The target is a bacterial glutaredoxin 4, with this sequence: MSENPLRDAIQEAISENQIILFMKGTPEAPACGFSARSAAALQALNAPFAAVDILPDPAIRQELSAISGWPTIPQLFVEGELVGGSDIIMELYESGELAETLGLEAPADVPAEPTEAATASAPPLSIENRLG

The starting design is an 85-residue minibinder: HKYTLEAYQKFARGRTRYYALIVRVDENETYEAQVRIDKDGRLIIEIEDDYGKVYGEKDVINNPDIKEVYDVVYDFIEEIIRKNQ

Predicted starting complex, target first:
Amino acid sequence: MSENPLRDAIQEAISENQIILFMKGTPEAPACGFSARSAAALQALNAPFAAVDILPDPAIRQELSAISGWPTIPQLFVEGELVGGSDIIMELYESGELAETLGLEAPADVPAEPTEAATASAPPLSIENRLG
Amino acid sequence: HKYTLEAYQKFARGRTRYYALIVRVDENETYEAQVRIDKDGRLIIEIEDDYGKVYGEKDVINNPDIKEVYDVVYDFIEEIIRKNQ
Repeated sequence: MSENPLRDAIQEAISENQIILFMKGTPEAPACGFSARSAAALQALNAPFAAVDILPDPAIRQELSAISGWPTIPQLFVEGELVGGSDIIMELYESGELAETLGLEAPADVPAEPTEAATASAPPLSIENRLG
Repeated sequence: HKYTLEAYQKFARGRTRYYALIVRVDENETYEAQVRIDKDGRLIIEIEDDYGKVYGEKDVINNPDIKEVYDVVYDFIEEIIRKNQ
């Protein structure tokens, strides 16, 4: 039995989802500006991604940052690897590199700033509620 | 005000350096700062307060060292606090 089941659950979420964003709020109702822009950038690319709202359980961001070494929220993971926070996500989006980083085909008409966009037609992603 | 650097990390992608900082003010509010120093040495900073509001500024500082990064962050937080009083 794990000595830190929350950390184990976070690591499992990272490993089981190709694209996962830990954020303040949800993609549909972001709570903070950094999180809002990050979710919007992924949505603008029609990226299918999992999202975890860290606000309901403050221990989530503590354990997440211990795993990743990154102190701020949001944090984006792709194929189990930390990509970065809001500024890195936005730099990749504005440079046209974010779609490649996510492993996606780049959309033909990507806005210079992210705007609200519909989620791609990919199958729905589910977040396992093992955290509580 | 008393400023405490609770956490920071730096990262580099190519020739761009990134810093993420958590700063606590007076044992109370926290600010999350994101600093980017591009290949030309220009510093770009954004700060999110406890209420989720983002403040941005672009400083022209050629190739700052880490102490200069801290100074810019602390000065900007002080400005944010002053404007909100």

The binder lays a five-stranded sheet against the target's loops and helices. Its first two strands cover target Trp70, Pro71 and Ile88, while the others reach the loop around target Gly33 and the helix beginning with Phe34, and pair with several charged residues.

Every structure and outcome here is a computer prediction, with no laboratory measurement behind it. Each new design makes one substitution in the working design, the best so far, and replaces it only if predicted to bind better.

## Design 1: E48K

Problem: Does E48K reduce the binder's predicted affinity?

Solution: Yes, sharply. Binder Glu48, on strand 4, forms a salt bridge with target Lys24, packs against Cys32 and Phe34, and hydrogen-bonds to the backbone of Gly33 and Phe34. With lysine, no reliable complex emerges. It probably repels Lys24, and it cannot accept hydrogen bonds from backbone NH groups.

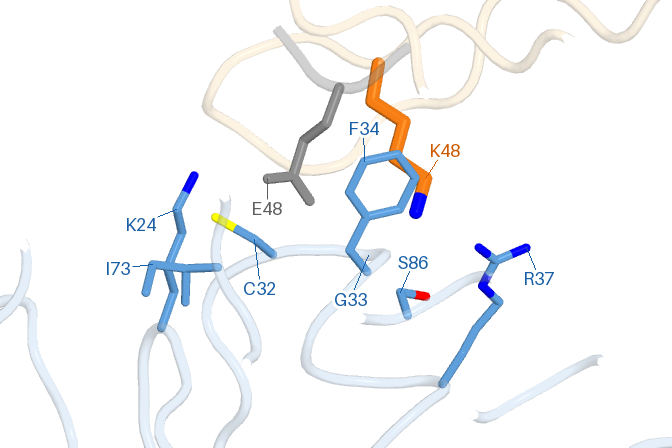
E48K overlaid on the earlier pose, with the old side chain gray, the new one orange and target residues, including Lys24 and Phe34, blue. Each close-up shows one of several predicted models, with close polar atoms joined by dashes; the text goes by what most predictions agree on, which may be fewer bonds.

## Design 2: E48Y

Problem: In predicted binding, is E48Y an improvement or a regression?

Solution: A large regression, again without a dependable pose. Tyrosine avoids the positive charge, but its bulky, neutral ring seems unable to replace a carboxylate that engages target Lys24 and the backbone together.

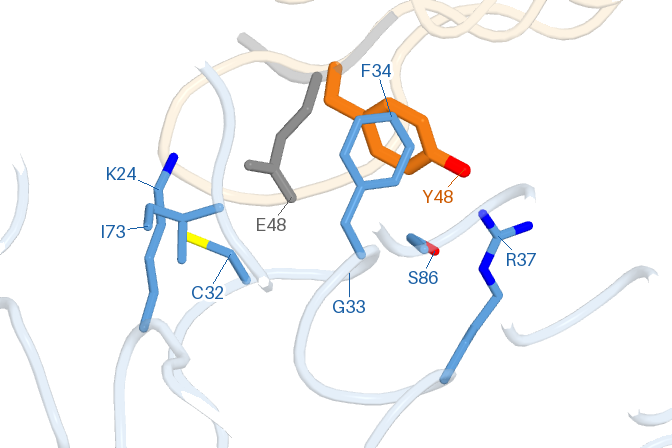
E48Y overlaid on the earlier pose, near target Lys24, Cys32 and Phe34.

## Design 3: Y18A

Problem: Might Y18A be expected to bind more poorly?

Solution: Yes, far poorer binding is expected. Binder Tyr18, on strand 2, rests against target Ile88. Alanine removes the ring, probably leaving that hydrophobic surface uncovered, and the binder finds no clear placement.

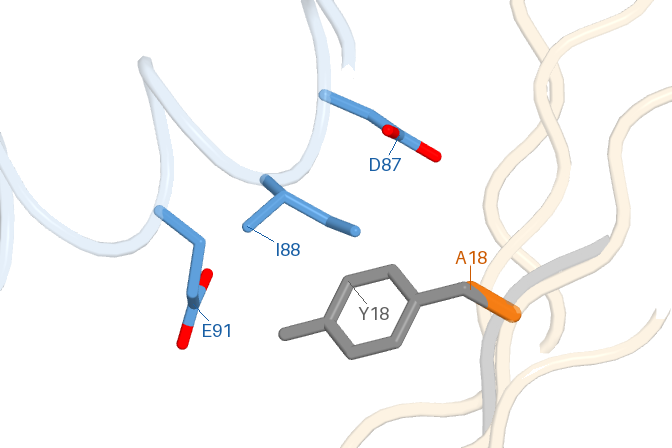
Y18A overlaid on the earlier pose, near target Asp87, Ile88 and Glu91.

## Design 4: F11M

Problem: Is predicted binding stronger or weaker with F11M?

Solution: Much weaker. Binder Phe11, on strand 1, packs against target Trp70 and Ile88, while methionine keeps no stable contact. The binder shifts: its Tyr8 and Lys10 now meet target Pro71 and Trp70, but its Ala7 and Gln9 lose contacts, including a hydrogen bond to target Gly69. Methionine may be too flexible to hold the strand in place.

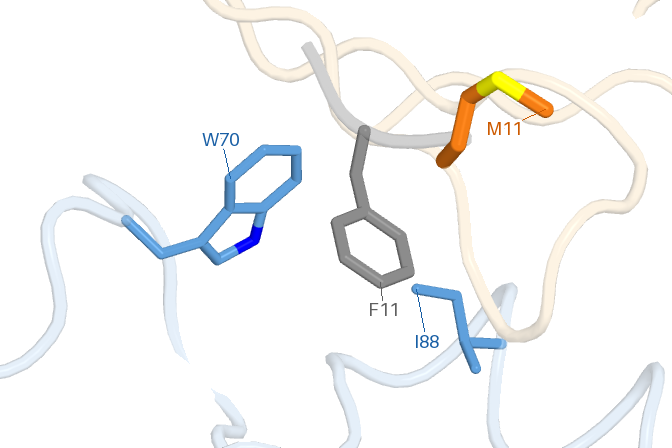
F11M beside target Trp70 and Ile88.

## Design 5: Q34S

Problem: Would Q34S be predicted to mature affinity?

Solution: No, it erodes predicted affinity. Binder Gln34, on strand 3, packs against target Phe34, Ser86 and Asp87 and hydrogen-bonds to the Asp87 backbone. Serine still touches Phe34 and bonds to Asp87, but loses the other packing, probably because it is too short. A new hydrogen bond from binder Tyr18 to target Glu91 does not compensate.

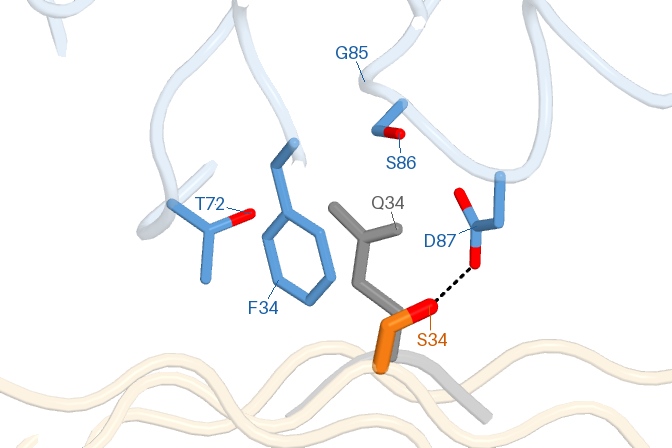
Q34S among target Phe34, Ser86 and Asp87.

## Design 6: Y18M

Problem: Suppose we introduce Y18M. What happens to predicted binding?

Solution: It falls steeply, and the pose becomes uncertain. Methionine offers more hydrophobic surface than alanine, yet does not replace tyrosine against target Ile88. Shape or rigidity seems to matter too.

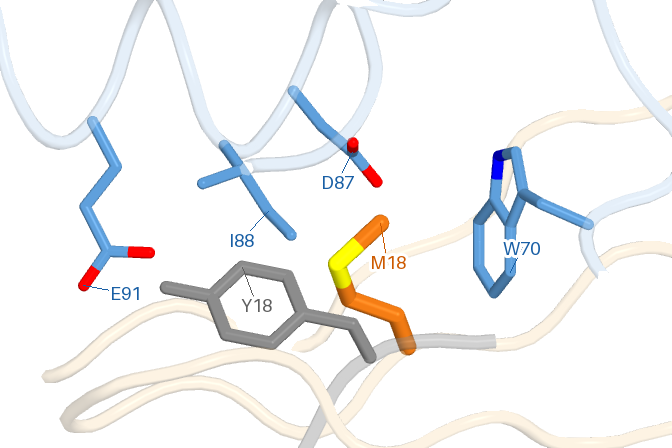
Y18M near target Trp70, Asp87, Ile88 and Glu91.

## Design 7: E48Q

Problem: Does E48Q lower the computed affinity?

Solution: Yes, greatly, leaving no trustworthy pose. Glutamine has nearly the shape of glutamate and can still hydrogen-bond, so this result points to the negative charge itself, facing target Lys24 and the Gly33 and Phe34 backbone.

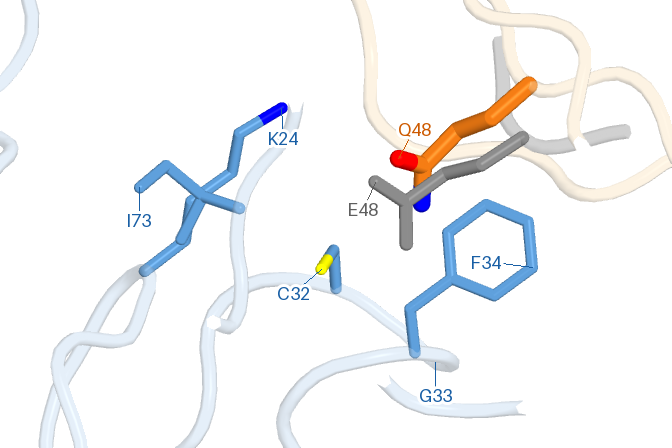
E48Q near target Lys24, Gly33 and Phe34.

## Design 8: R13A

Problem: Is R13A a predicted improvement or regression?

Solution: A severe regression. Binder Arg13, on strand 1, lies against target Leu92; with alanine, the complex is no longer predicted with confidence. Arginine's reach or charge may matter, though one packing contact hardly explains so large a loss.

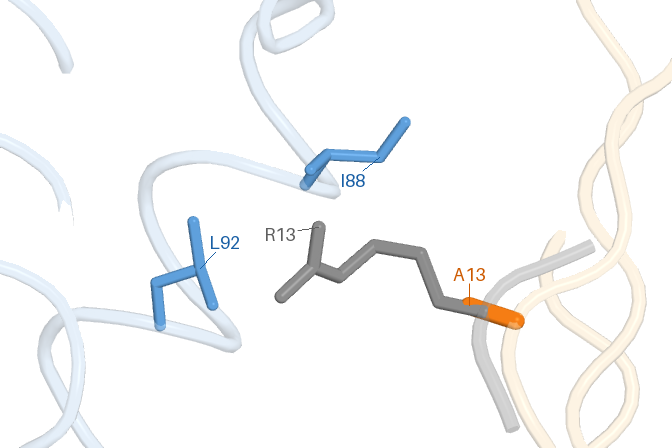
R13A overlaid on the earlier pose, near target Ile88 and Leu92.

## Design 9: K10E

Problem: Should we expect K10E to bind more poorly?

Solution: No, it is expected to bind better, and it becomes the working design. Binder Lys10, on strand 1, only grazes target Trp70, and glutamate makes no lasting contact. Binder Tyr18 gains a hydrogen bond to target Glu91, but that also happens with Q34S, so the contacts leave the gain largely unexplained.

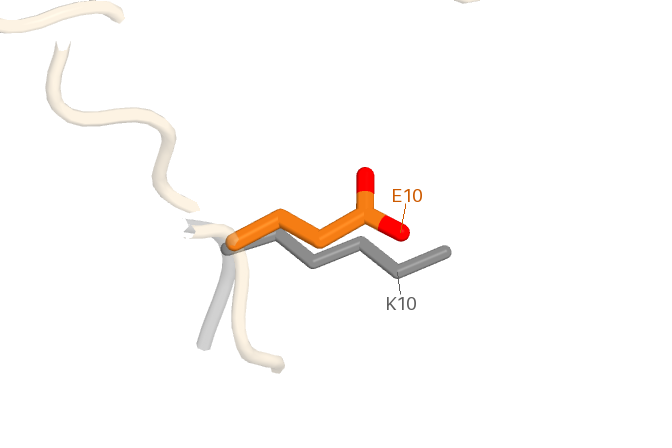
K10E, with no target residue close enough to draw.

## Design 10: E32T

Problem: Does E32T make modelled binding stronger or weaker?

Solution: Far weaker. Binder Glu32, on strand 3, forms salt bridges with target Lys24 and Arg61, hydrogen-bonds to the Ile73 backbone and packs against Thr72. Threonine merely packs against target Phe34 and Thr72, while binder Ile22 also reaches Thr72. Packing appears a poor substitute for the lost polar network.

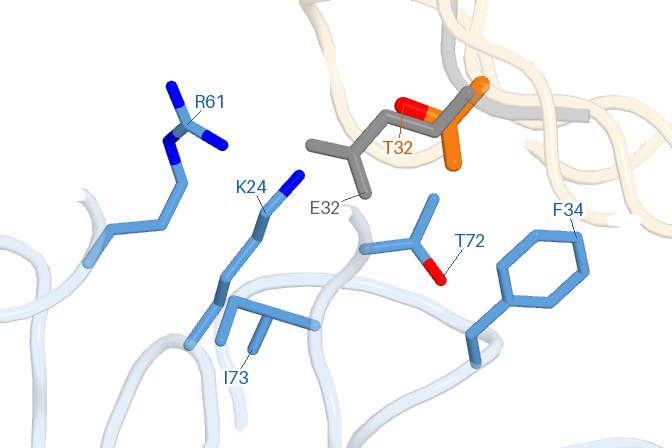
E32T among target Lys24, Arg61, Thr72 and Ile73.

## Design 11: R13L

Problem: Would R13L count as affinity-maturing in the prediction?

Solution: No, computed affinity declines. In the working design, binder Arg13 packs against target Leu92 and also forms a salt bridge with Glu97. Leucine only brushes Ile88 and Leu92, and binder Tyr18 loses its bond to target Glu91. As with alanine, a shorter, uncharged side chain seems inadequate.

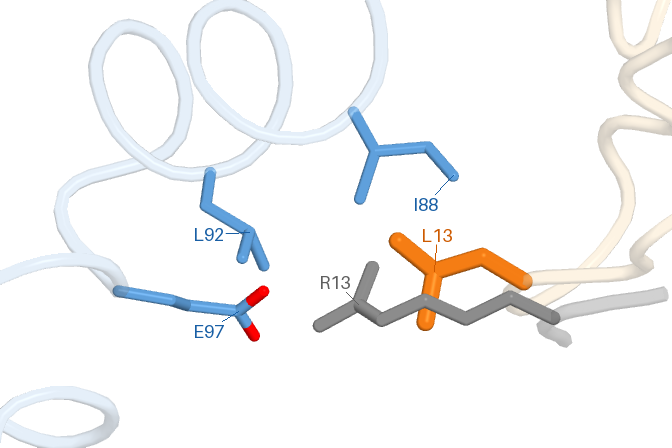
R13L near target Ile88, Leu92 and Glu97.

## Design 12: A7S

Problem: If we introduce A7S, what is binding predicted to do?

Solution: It increases, and A7S joins K10E in the working design. Binder Ala7, on strand 1, packs against target Pro71, which serine scarcely touches. Binder Gln9 also leaves Pro71, while binder Ala20 and Ile22 gain contact with target Thr72. The benefit may come from the sheet settling differently.

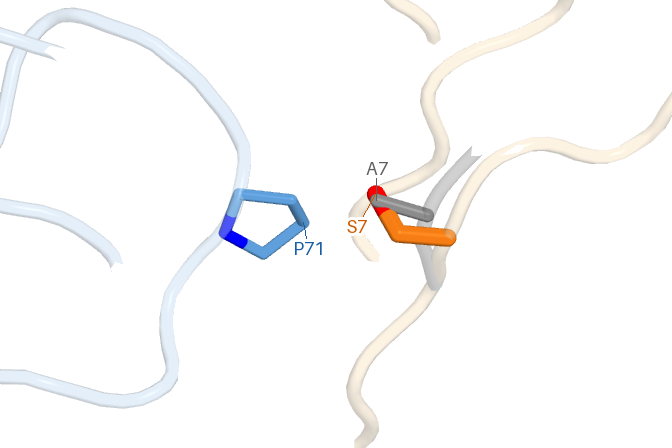
A7S beside target Pro71.

## Design 13: V35K

Problem: Does V35K reduce the modelled affinity?

Solution: Yes, substantially. Binder Val35, on strand 3, makes only glancing contact with target Asp87, and lysine does little more, also grazing Phe34. Elsewhere, binder Gln34 and Arg36 gain contacts, but binder Gln9 and Glu32 lose their hydrogen bonds to the backbone of target Gly69 and Ile73, and binder Ile22 leaves Thr72. Valine suits strands, so replacing it may disturb the sheet.

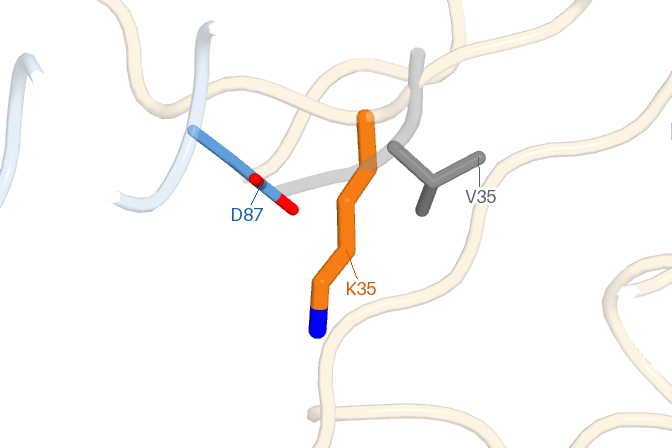
V35K near target Asp87, with the old binder overlaid on the new pose.

## Design 14: F11I

Problem: For computed binding, is F11I an improvement or a regression?

Solution: An improvement, and it is carried forward with K10E and A7S. Isoleucine packs against target Trp70 and Ile88 just as phenylalanine does, so the contacts alone do not explain the gain. Unlike methionine, it is branched near the backbone, and may fit this patch while steadying the strand.

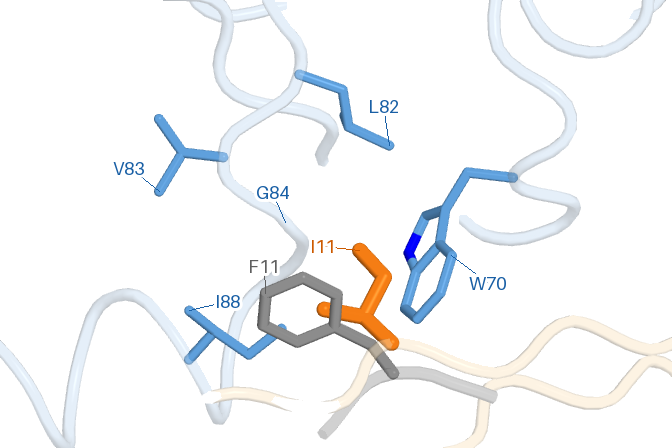
F11I beside target Trp70 and Ile88.

## Design 15: Q9A

Problem: Might Q9A be expected to weaken binding?

Solution: Yes, poorer binding is expected. Binder Gln9, on strand 1, hydrogen-bonds to the backbone of target Gly69 and packs against Gly69 and Trp70. Alanine packs against Trp70 and Pro71 but loses that bond, the likely cost. Other contacts reshuffle: binder Gln34, for example, bonds to the target Ser86 backbone, while binder Ile22 leaves target Thr72.

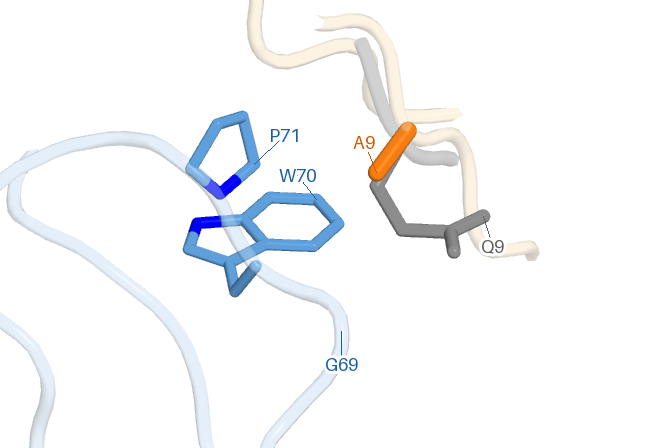
Q9A near target Gly69, Trp70 and Pro71.

## Design 16: Y51E

Problem: Which word fits predicted binding with Y51E, stronger or weaker?

Solution: Weaker. Binder Tyr51 sits in a loop and just skims target Ala31; glutamate has no consistent contact. So small a change at the interface offers little explanation, though the loop may help position binder Glu48 and Gly52.

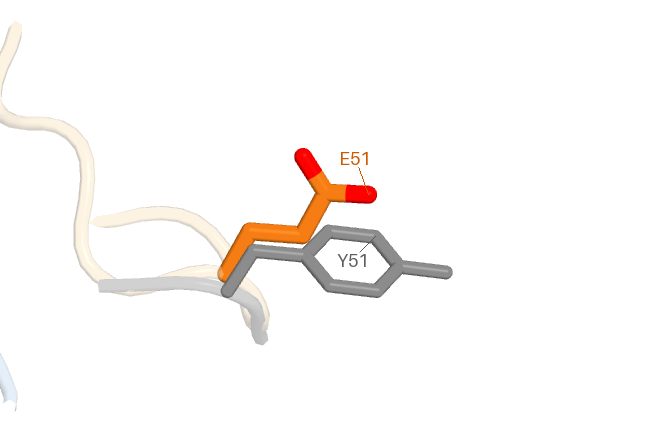
Y51E, with no target residue near enough to show.

## Design 17: Y18I

Problem: Would Y18I be expected to mature affinity?

Solution: No, it is expected to erode it. Binder Tyr18 now packs against target Asp87, Ile88 and Glu91 and hydrogen-bonds to Glu91. Isoleucine keeps the first two but loses Glu91. The binder shifts, giving its Gln34 a bond to target Thr72 but bringing its Glu46 near the like-charged target Asp87. Tyrosine's ring and hydroxyl seem to offer what none of the three replacements can.

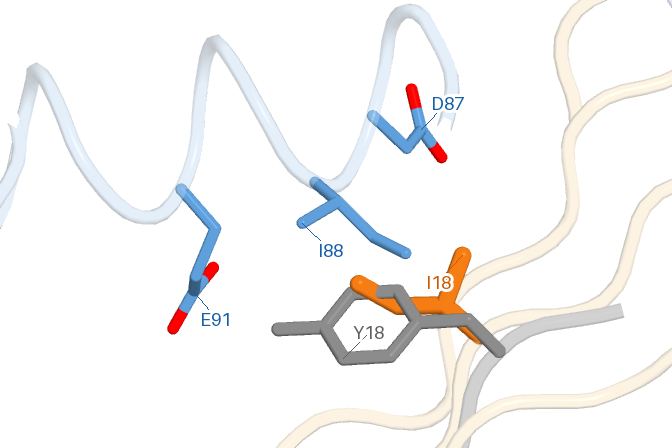
Y18I beside target Asp87, Ile88 and Glu91.

## Design 18: E48F

Problem: Suppose we make E48F. How does modelled binding respond?

Solution: It drops sharply, with no convincing pose. Phenylalanine might pack against target Phe34, but it can neither pair with Lys24 nor hydrogen-bond to the backbone. Like the other replacements here, it lacks the carboxylate this site seems to require.

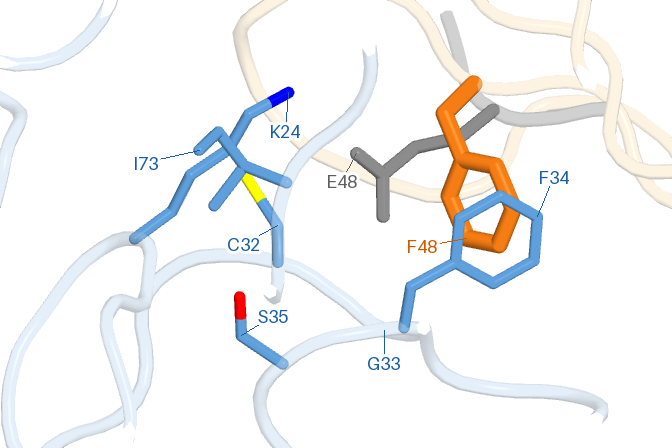
E48F overlaid on the earlier pose, near target Lys24, Gly33 and Phe34.

## Design 19: Q9S

Problem: Does Q9S reduce the predicted affinity?

Solution: No, it seems steady, and the working design keeps Gln9. Serine gives up packing against target Gly69 but retains the hydrogen bond to its backbone and the contact with Trp70. Set beside alanine, this suggests the bond matters more than side-chain length.

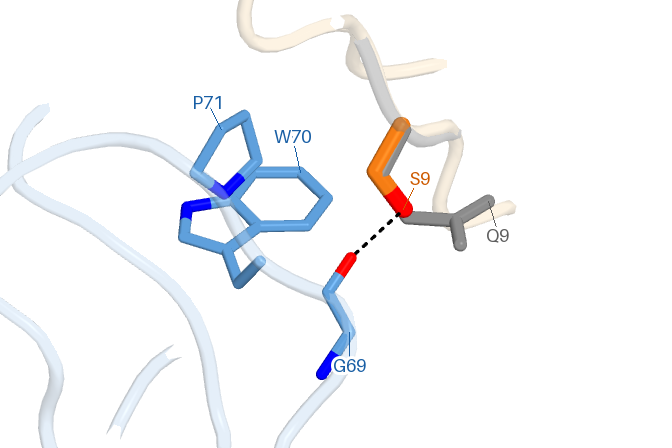
Q9S near target Gly69, Trp70 and Pro71.

## What the predictions favor

The best design carries A7S, K10E and F11I, and is predicted to bind far better than the start, with a confidently modelled interface: HKYTLESYQEIARGRTRYYALIVRVDENETYEAQVRIDKDGRLIIEIEDDYGKVYGEKDVINNPDIKEVYDVVYDFIEEIIRKNQ

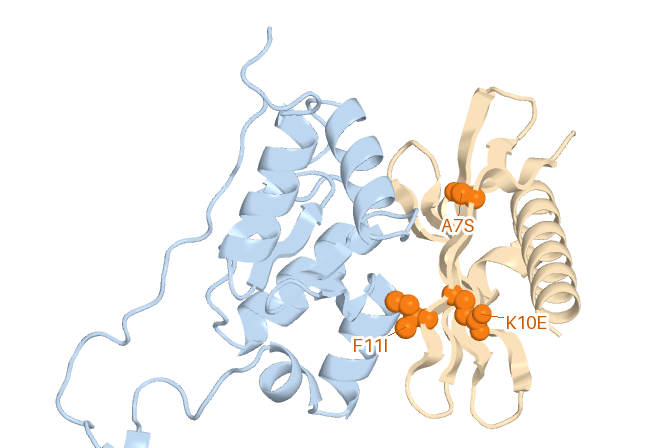
The final complex, with the target pale blue, the binder pale orange and the substituted side chains as orange spheres.

The predictions favor glutamates at binder positions 48 and 32, both paired with target Lys24. The first also grips the backbone of target Gly33 and Phe34, and the second engages Arg61 and the Ile73 backbone. Binder Arg36 and Glu46 add salt bridges to target Glu91 and Arg37, though neither is varied here.

Around target Trp70 and Ile88, the favored binder residues are isoleucine at 11, ahead of phenylalanine, tyrosine at 18, which also reaches target Glu91, and a long arginine at 13. Binder position 9 prefers a hydrogen-bond donor for target Gly69, either glutamine or serine, and position 34 prefers glutamine's reach toward target Ser86 and Asp87. Binder Ser7 and Glu10 help despite little direct contact.

The predictions argue against removing the charge at binder position 32 or 48, putting methionine at 11 or 18, shortening 13, 18 or 34, and assuming that residues with little target contact, such as binder Val35 and Tyr51, are free to change.